# Side-chain replacements in a minibinder against a bacterial SRPBCC domain-containing protein

The site on this bacterial SRPBCC domain-containing protein poses a mixed chemical problem. Its loops expose nonpolar side chains right beside a group of arginines and lysines, so a binder must cover an oily surface while accommodating positive charge at its edge. The starting design is a helical minibinder of 94 residues that meets the site with its first and third helices.

Target sequence: MPAKDFSTVIEIAAPAQRVWDVLTDFASYPQWNPMIRRASGELRVGARLKVRYQPRGSRGYTFRPKLLAVEPGRELRWLGWPRFPGIFDFEHYWIMEDKPDGRVALRHGTIISGLLAAKVAEAMERASKKPFEEMNRAHKQRAEGKLP

Starting binder sequence: MDVDEFFDQFSDGIREKMAKIEKGGLKAELIKEAISYLKKVDKAIEKAMKEVKAVLEADPNDAKADEALHMLKMGRKILQGIIKTFEEMVKALQ

In silico complex, binder last:
């Protein structure tokens, strides 16, 4: 099945563990995350989370992605599908790379795959850019701010 | 009604049909098998929607039933678009 990778990158002036802690503190999402309003479940490879995707101005939807990678301070990755797997699946990821200056480069992206991936890839990329960038900025702001 | 569990009951069957197509290639007969299965899912969604509508008729202020109906409608719209796309693929292959 063809696949396409769309990603964004943002630099965060905080340790990778702090960037990870913000990302995985699901209880705080309603306070800061403009794209994912709620998330819950066990942070373990193979587990299925419950996630509410609802960027501003959208009614949104709830889905249950399966975790593919849970590597503290390095990578969170999951596979989701809008009800019908194998047709267009979304492999969503956050990758944290330490920089020599103590900053972190956060890559936030998605890979679309499945039988109909090619037909929807351009539209999905267009729909993803703004919400991904908004979440990246909010994630950066919270990770760089004072701890509660 | 737990709409996530409702849709999940079909996930294995859909993956099986997609795996057959991936292994066997884009053949009209394999895509037709997938269409047949997806049409059964569509009928199941229609039945579930009738059940939820009956709940809403008895209690129009039931917020959970209202949200369930919305989620079923959205899933059905996506499914029908997939079926239409697969039917176009079959036509192109014949």
């Amino acid at each position: 099945m063809p696949a396409k990778d769309f990603s964004t990158v943002i630099e965060i002036a905080a340790p990778a563990q702090r960037v990870w802690d913000v990302l995985t503190d699901f209880a705080s999402y309603p306070q800061w995350n403009p794209m994912i309003r709620r998330a819950s479940g066990e942070l373990r490879v193979g587990a299925r989370l419950k996630v509410r995707y609802q960027p501003r101005g959208s009614r949104g939807y709830t889905f249950r992605p399966k975790l593919l990678a849970v590597e503290p301070g390095r990578e969170l990755r999951w596979l989701g599908w809008p009800r019908f797997p194998g047709i267009f699946d979304f492999e969503h990821y956050w990758i944290m790379e330490d920089k020599p200056d103590g900053r972190v480069a956060l890559r936030h992206g998605t890979i679309i795959s499945g039988l109909l991936a090619a037909k929807v890839a351009e539209a999905m990329e267009r729909a993803s850019k703004k919400p991904f960038e908004e979440m990246n900025r909010a994630h950066k702001q919270r990770a760089e701010g004072k701890l509660p | 009604m737990d709409v996530d569990e409702f849709f999940d009951q079909f996930s294995d069957g859909i993956r099986e049909k997609m795996a057959k197509i991936e292994k066997g290639g884009l053949k009209a007969e394999l895509i037709k098998e997938a269409i047949s299965y997806l049409k059964k899912v569509d009928k199941a969604i229609e039945k579930a929607m009738k059940e939820v509508k009956a709940v809403l008729e008895a209690d129009p202020n039931d917020a959970k039933a209202d949200e369930a109906l919305h989620m079923l409608k959205m899933g059905r719209k996506i499914l029908q678009g997939i079926i239409k796309t697969f039917e176009e693929m079959v036509k192109a292959l014949q």

All structures described here, and all gains, losses and neutral effects, are computational estimates rather than measurements. Each mutant is compared with the working design, the best sequence up to that point, which is initially the starting design.

## 1. D8->E + D66->Q

D8->E + D66->Q has essentially no predicted effect on binding. In the binder's first helix, E8 keeps the salt bridge that D8 makes with target R48, so either acid appears able to reach this arginine. Position 66, in the third helix, has no stable contact as aspartate or glutamine. Binder D4 gains a salt bridge to target R52 and hydrogen bonding to target T62, without net benefit. Neither replacement is kept.

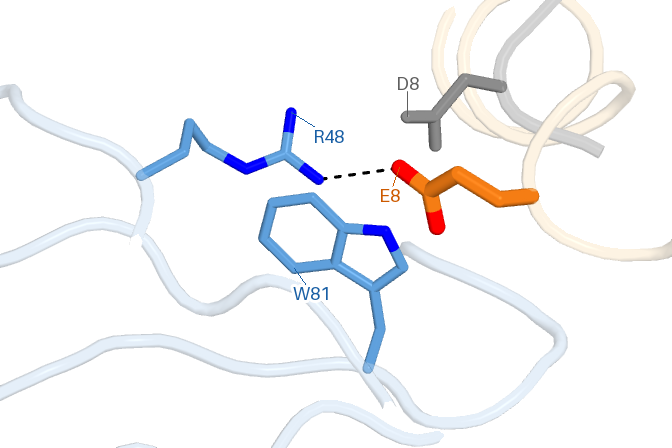
D8->E near target R48 and W81, with the old side chain in gray, the new one in orange and target residues in blue. These views use one predicted model apiece and draw its polar contacts as dashes; the description keeps to bonds found in a majority of the models.

## 2. L79->A

Should L79->A be made, recognition of the target is predicted to deteriorate sharply. Binder L79, in the third helix, rests against target F84, and the mutant cannot be placed reliably on the target. In this sequence, shortening the leucine may leave the aromatic ring too loosely enclosed. The working design retains L79.

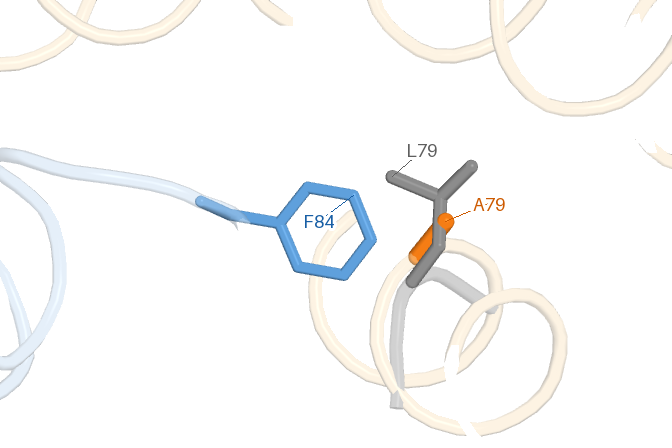
L79->A beside target F84, with the mutant superimposed on the earlier design's pose.

## 3. D8->I + L26->I + F86->G

The computed effect of D8->I + L26->I + F86->G on binding is negative. Binder I8 gives up the salt bridge to target R48 and only grazes target R64, while loop residue 26 remains marginal to target L115. Glycine at binder position 86 removes the ring that lies against target I87, L115 and L116, and may also destabilize the third helix.

Binder F7 loses contact with target F84, although binder D4 gains contact with target T62. The lost charge pair and the lost nonpolar surface could both contribute, and the mutant is discarded.

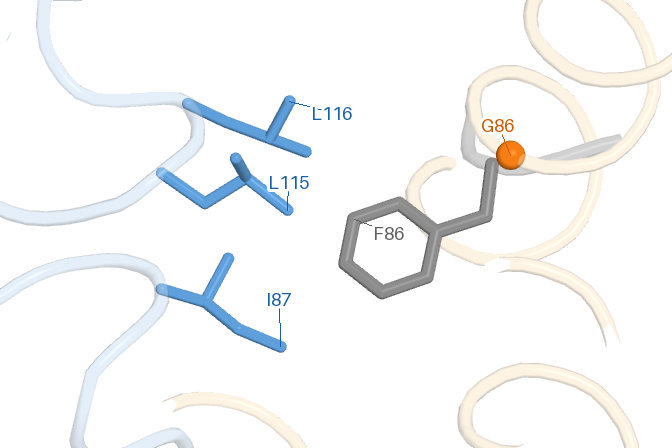
F86->G with target I87, L115 and L116.

## 4. D66->E + F86->E

Relative to the working design, D66->E + F86->E is predicted to be highly detrimental to binding. No dependable complex emerges. Binder D66 has no lasting contact to lose, whereas F86->E puts a carboxylate where an aromatic ring covers target I87, L115 and L116. The cost of burying that charge is a plausible cause, though it is not tested alone. Both replacements are dropped.

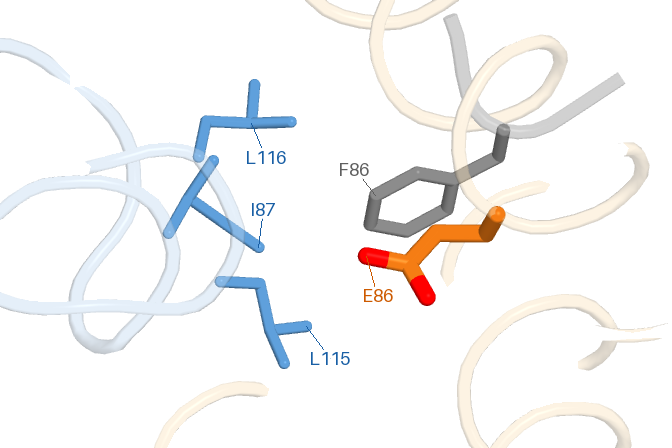
F86->E with target I87, L115 and L116.

## 5. H70->R

As a variant of the working design, H70->R is modelled as a much weaker binder. The original histidine, in the binder's third helix, forms a hydrogen bond with target R59, and the mutant has no well-defined binding mode. Arginine probably disrupts that bond while bringing positive charge toward an already basic surface. H70 stays.

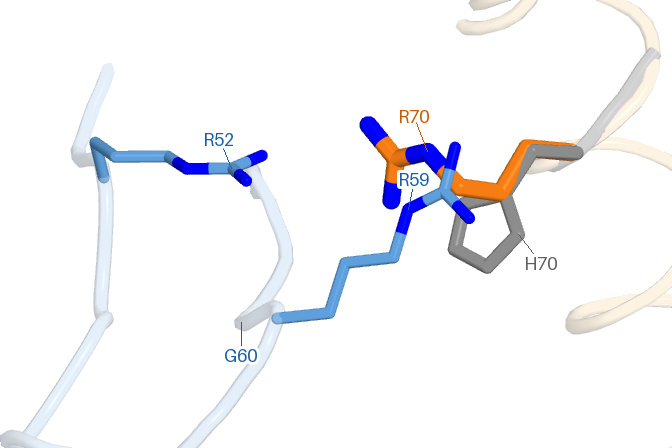
H70->R near target R52, R59 and G60, with the mutant overlaid on the earlier design's pose.

## 6. H70->F + L79->V

H70->F + L79->V is strongly unfavorable for predicted binding. The mutant's position on the target is uncertain. Phenylalanine at binder position 70 cannot reproduce the histidine's hydrogen bond to target R59. Valine at position 79 has less reach toward target F84 than leucine and is less suited to a helix. Either change could be responsible, and neither is adopted.

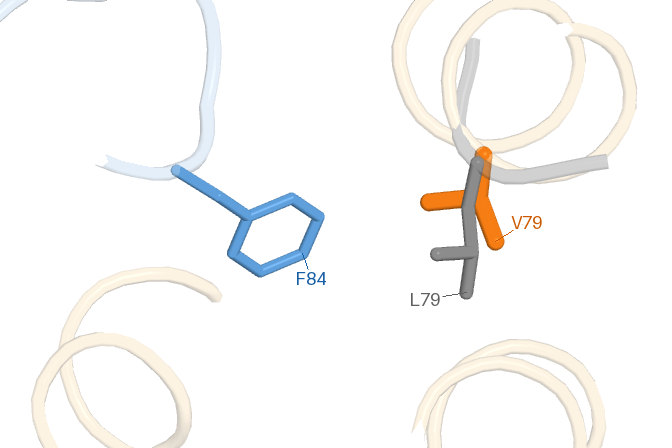
L79->V beside target F84.

## 7. D4->E + E67->Q + L79->V

D4->E + E67->Q + L79->V greatly weakens predicted binding. Again, no reliable arrangement of the complex is found. Binder D4 lies against target R64 and pairs with target R83, and glutamate preserves its charge but extends its reach. The other replacements neutralize binder E67, which has no persistent contact, and shorten the side chain facing target F84. Their effects cannot be separated here, and the working design is unchanged.

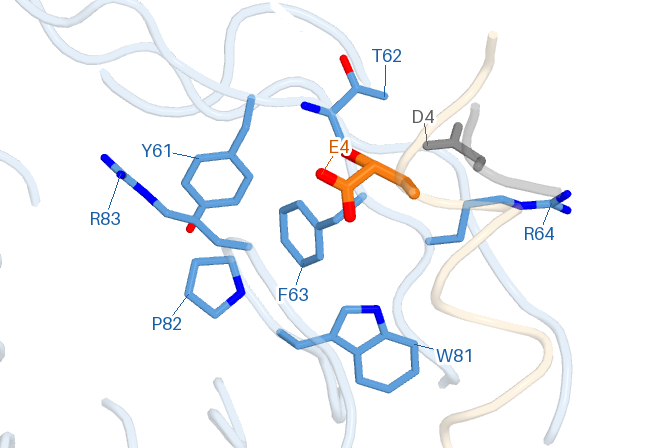
D4->E with target Y61, T62, F63, R64, W81, P82 and R83.

## 8. V3->S

Should V3->S be made, recognition of the target is expected to continue largely unaltered. Near the start of the binder's first helix, valine and serine both merely brush target R83, which suggests a peripheral position that tolerates a small polar group. Elsewhere, binder E67 pairs with target R52 and binder M71 meets target Y61, with no overall gain. The replacement is not carried forward.

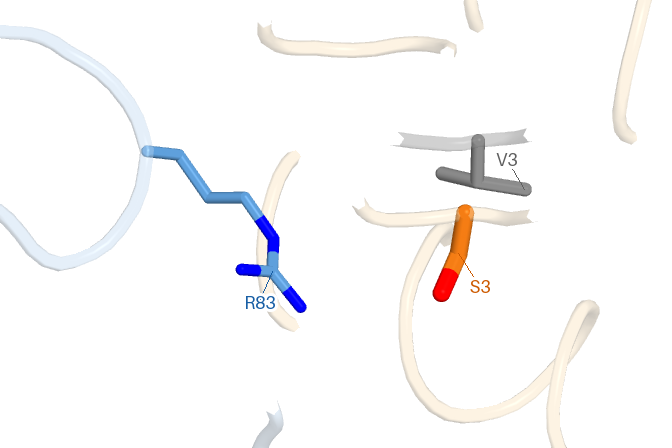
V3->S beside target R83.

## 9. F7->Q + L26->I + F86->E

The predicted effect of F7->Q + L26->I + F86->E on binding is strongly negative. The mutant lacks a credible docked structure. Binder F7 ordinarily lies against target R83 and F84, and binder F86 covers target I87, L115 and L116, so aromatic surface gives way to polar groups in both helices. These losses seem likelier causes than the conservative change at loop position 26, but none is isolated. All three are set aside.

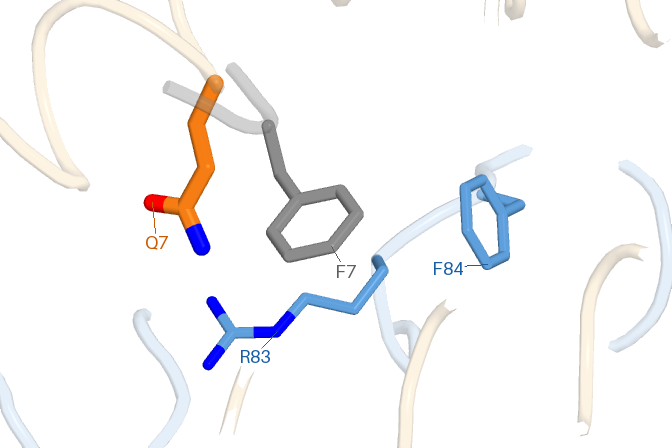
F7->Q near target R83 and F84, with the mutant superimposed on the earlier design's pose.

## 10. E22->W

Compared with the working design, E22->W is expected to be very detrimental to binding. Binder E22, late in the first helix, makes only glancing contact with target M1, yet the mutant cannot be positioned with confidence. A bulky indole might crowd the edge of the interface, but the contacts do not explain the result. E22 is retained.

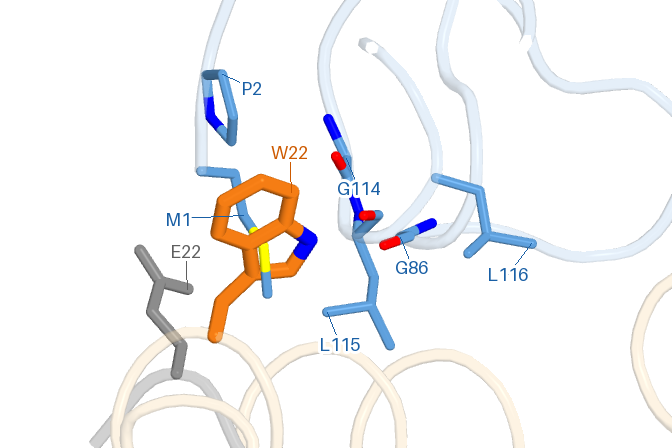
E22->W near target M1, P2, G86, G114, L115 and L116, with the mutant overlaid on the earlier design's pose.

## 11. I14->S

The I14->S variant is computed to bind far more weakly than the working design. Binder I14 projects from the first helix onto target F84, P85 and I87, at the center of the nonpolar loop. With serine, the binding mode becomes uncertain. A small hydroxyl-bearing side chain presumably cannot fill this space or shield the loop from water. The isoleucine remains.

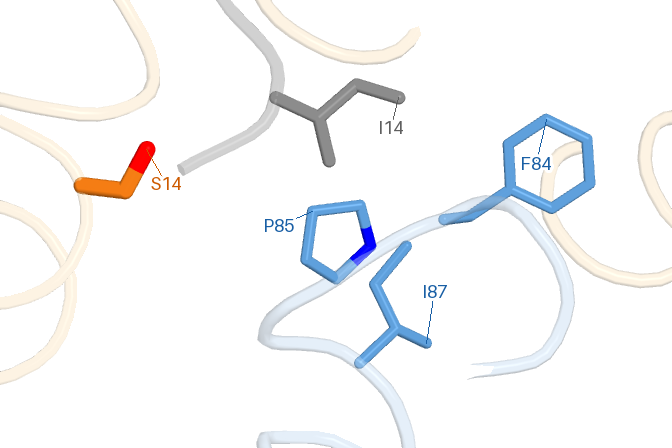
I14->S with target F84, P85 and I87, the mutant being placed on the earlier design's pose.

## 12. E67->Q

E67->Q is highly unfavorable for modelled binding. No trustworthy complex results, even though binder E67 has no stable contact in the working design. Its charge may provide general attraction to the nearby target R52 and R59, and the pairing with R52 in mutant 8 supports this inference. This replacement alone could also account for mutant 7. It is not kept.

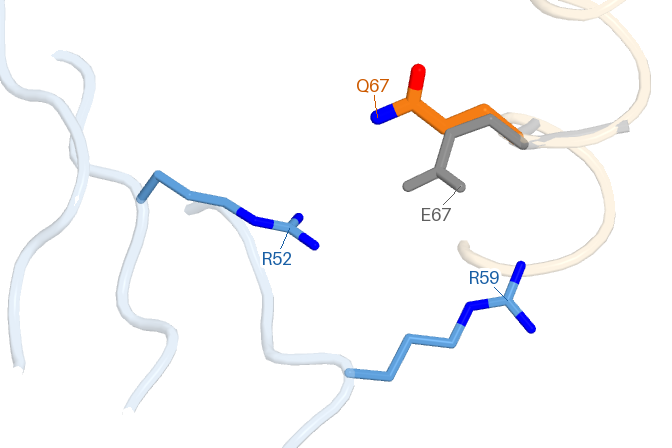
E67->Q near target R52 and R59, with the mutant superimposed on the earlier design's pose.

## 13. S11->L + M71->Q + G75->E

S11->L + M71->Q + G75->E improves predicted binding. Binder L11 preserves the serine's contact with target P85 and extends nonpolar coverage to target W81. In the third helix, G75 scarcely reaches target F84, whereas E75 lies along target R83 and forms a salt bridge with it. Binder position 71 stays marginal to R83 as either residue.

Binder D4 also gains a salt bridge to target K50, and binder M89 meets target L115. Added packing and charge pairing may both help, but their shares are unknown. This mutant becomes the working design.

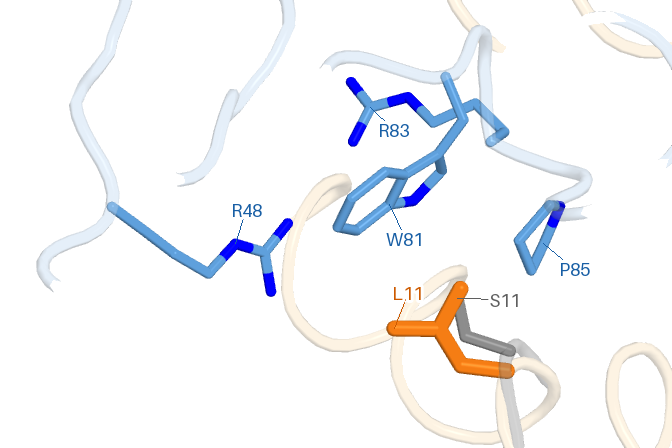
S11->L with target R48, W81, R83 and P85.

## 14. I21->A

Should I21->A be made, predicted recognition of the target deteriorates severely. Binder I21, toward the end of the first helix, sits against target L115, and the alanine mutant has no reliable placement. A methyl group is probably too short to maintain this edge of the nonpolar interface. The working design keeps I21.

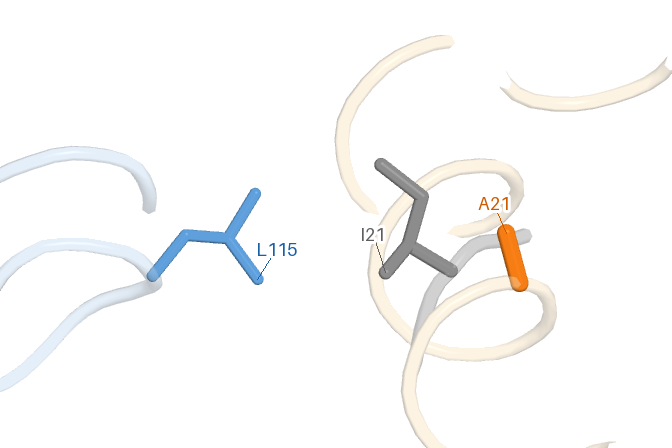
I21->A beside target L115, with the mutant overlaid on the earlier design's pose.

## 15. L79->A

The computed effect of L79->A on binding is positive. Binder A79 still touches target F84, which now also meets L38 of the binder's second helix and loses contact with binder F7. The smaller side chain may let the ring settle differently between the helices.

The same replacement carries a large predicted penalty in mutant 2, before L11, Q71 and E75 are present. Those residues may hold the complex well enough for the extra room to become useful. A79 joins the working design.

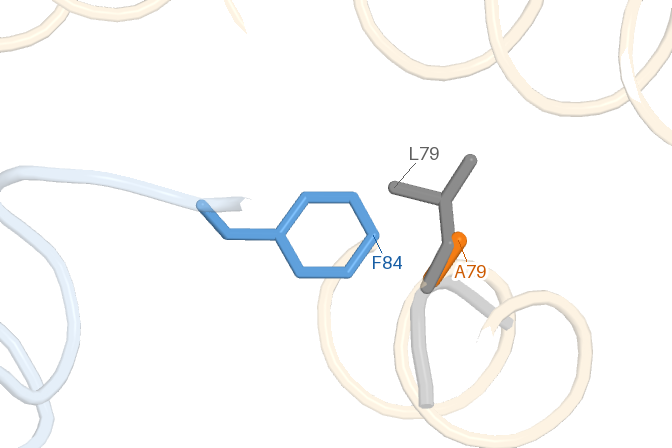
L79->A beside target F84.

## 16. E67->D + E75->N

Relative to the working design, E67->D + E75->N is likely beneficial for binding, according to the prediction. Binder E67 by now forms a salt bridge with target R52, and D67 preserves it. N75 gives up the salt bridge to target R83, but forms a hydrogen bond with target Y61 and fits against Y61, R83 and F84. Binder Q71 gains a hydrogen bond to the backbone of target T62.

A compact amide may suit this partly aromatic niche better than a long acid, although the two replacements are not separated. Both are carried forward.

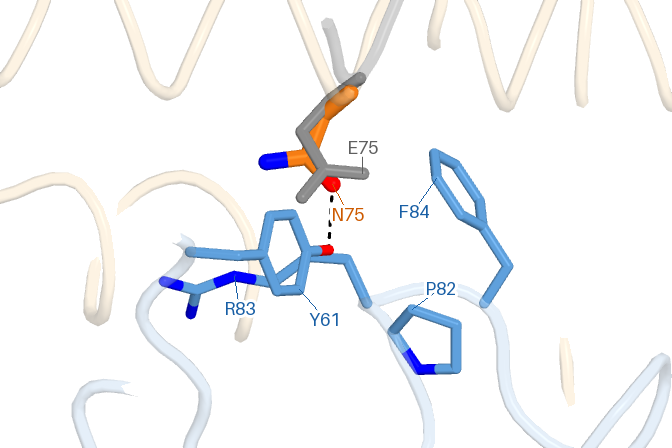
E75->N with target Y61, P82, R83 and F84.

## 17. L26->I + N75->E

As a variant of the working design, L26->I + N75->E is a weaker binder in the model. Binder E75 recovers the salt bridge to target R83 but loses the asparagine's contacts with target Y61 and F84. Binder I26 and M18 gain contact with target L115 as binder I21 loses it. Binder H70 also loses its hydrogen bond to the backbone of target G60, while binder L11 and I82 reach target R83 and L116, respectively.

The result is consistent with a preference for asparagine at position 75, though L26->I may contribute. Neither replacement is retained.

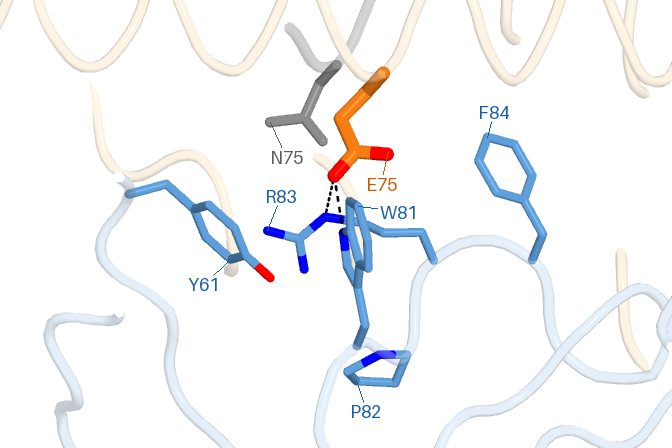
N75->E with target Y61, W81, P82, R83 and F84.

## The best design and what the site favors

The best design overall is mutant 16, which differs from the start by S11->L + E67->D + M71->Q + G75->N + L79->A. It is predicted to bind far better than the starting design, with a confidently modelled interface.

Final binder sequence: MDVDEFFDQFLDGIREKMAKIEKGGLKAELIKEAISYLKKVDKAIEKAMKEVKAVLEADPNDAKADDALHQLKMNRKIAQGIIKTFEEMVKALQ

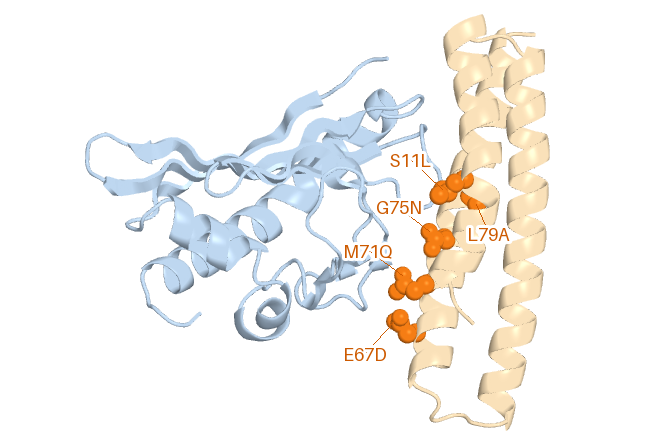
The complete final complex, with the target in pale blue, the binder in pale orange and side chains that differ from the start as orange spheres.

The predictions favor continuous nonpolar coverage of the target's W81 to F88 loop and of L115 and L116. Binder L11, I14, M18 and I21 supply it from the first helix, and I78, I82 and F86 from the third. Substantial hydrophobic side chains are best supported at positions 14 and 21, with evidence from combined replacements at position 86. Around target F84, fit appears to matter more than bulk, since alanine at binder position 79 is favored only after the changes at 11, 71 and 75.

Along the basic rim, the models favor acids at binder positions 4, 8 and 67, facing target K50 and R83, R48, and R52, respectively. Neutral hydrogen-bonding side chains at binder positions 70, 71 and 75 suit the target's G60 to T62 segment. The changes to avoid, on these predictions, are small or polar residues over the nonpolar patch, arginine at position 70, loss of the negative charge at position 67 and tryptophan at position 22.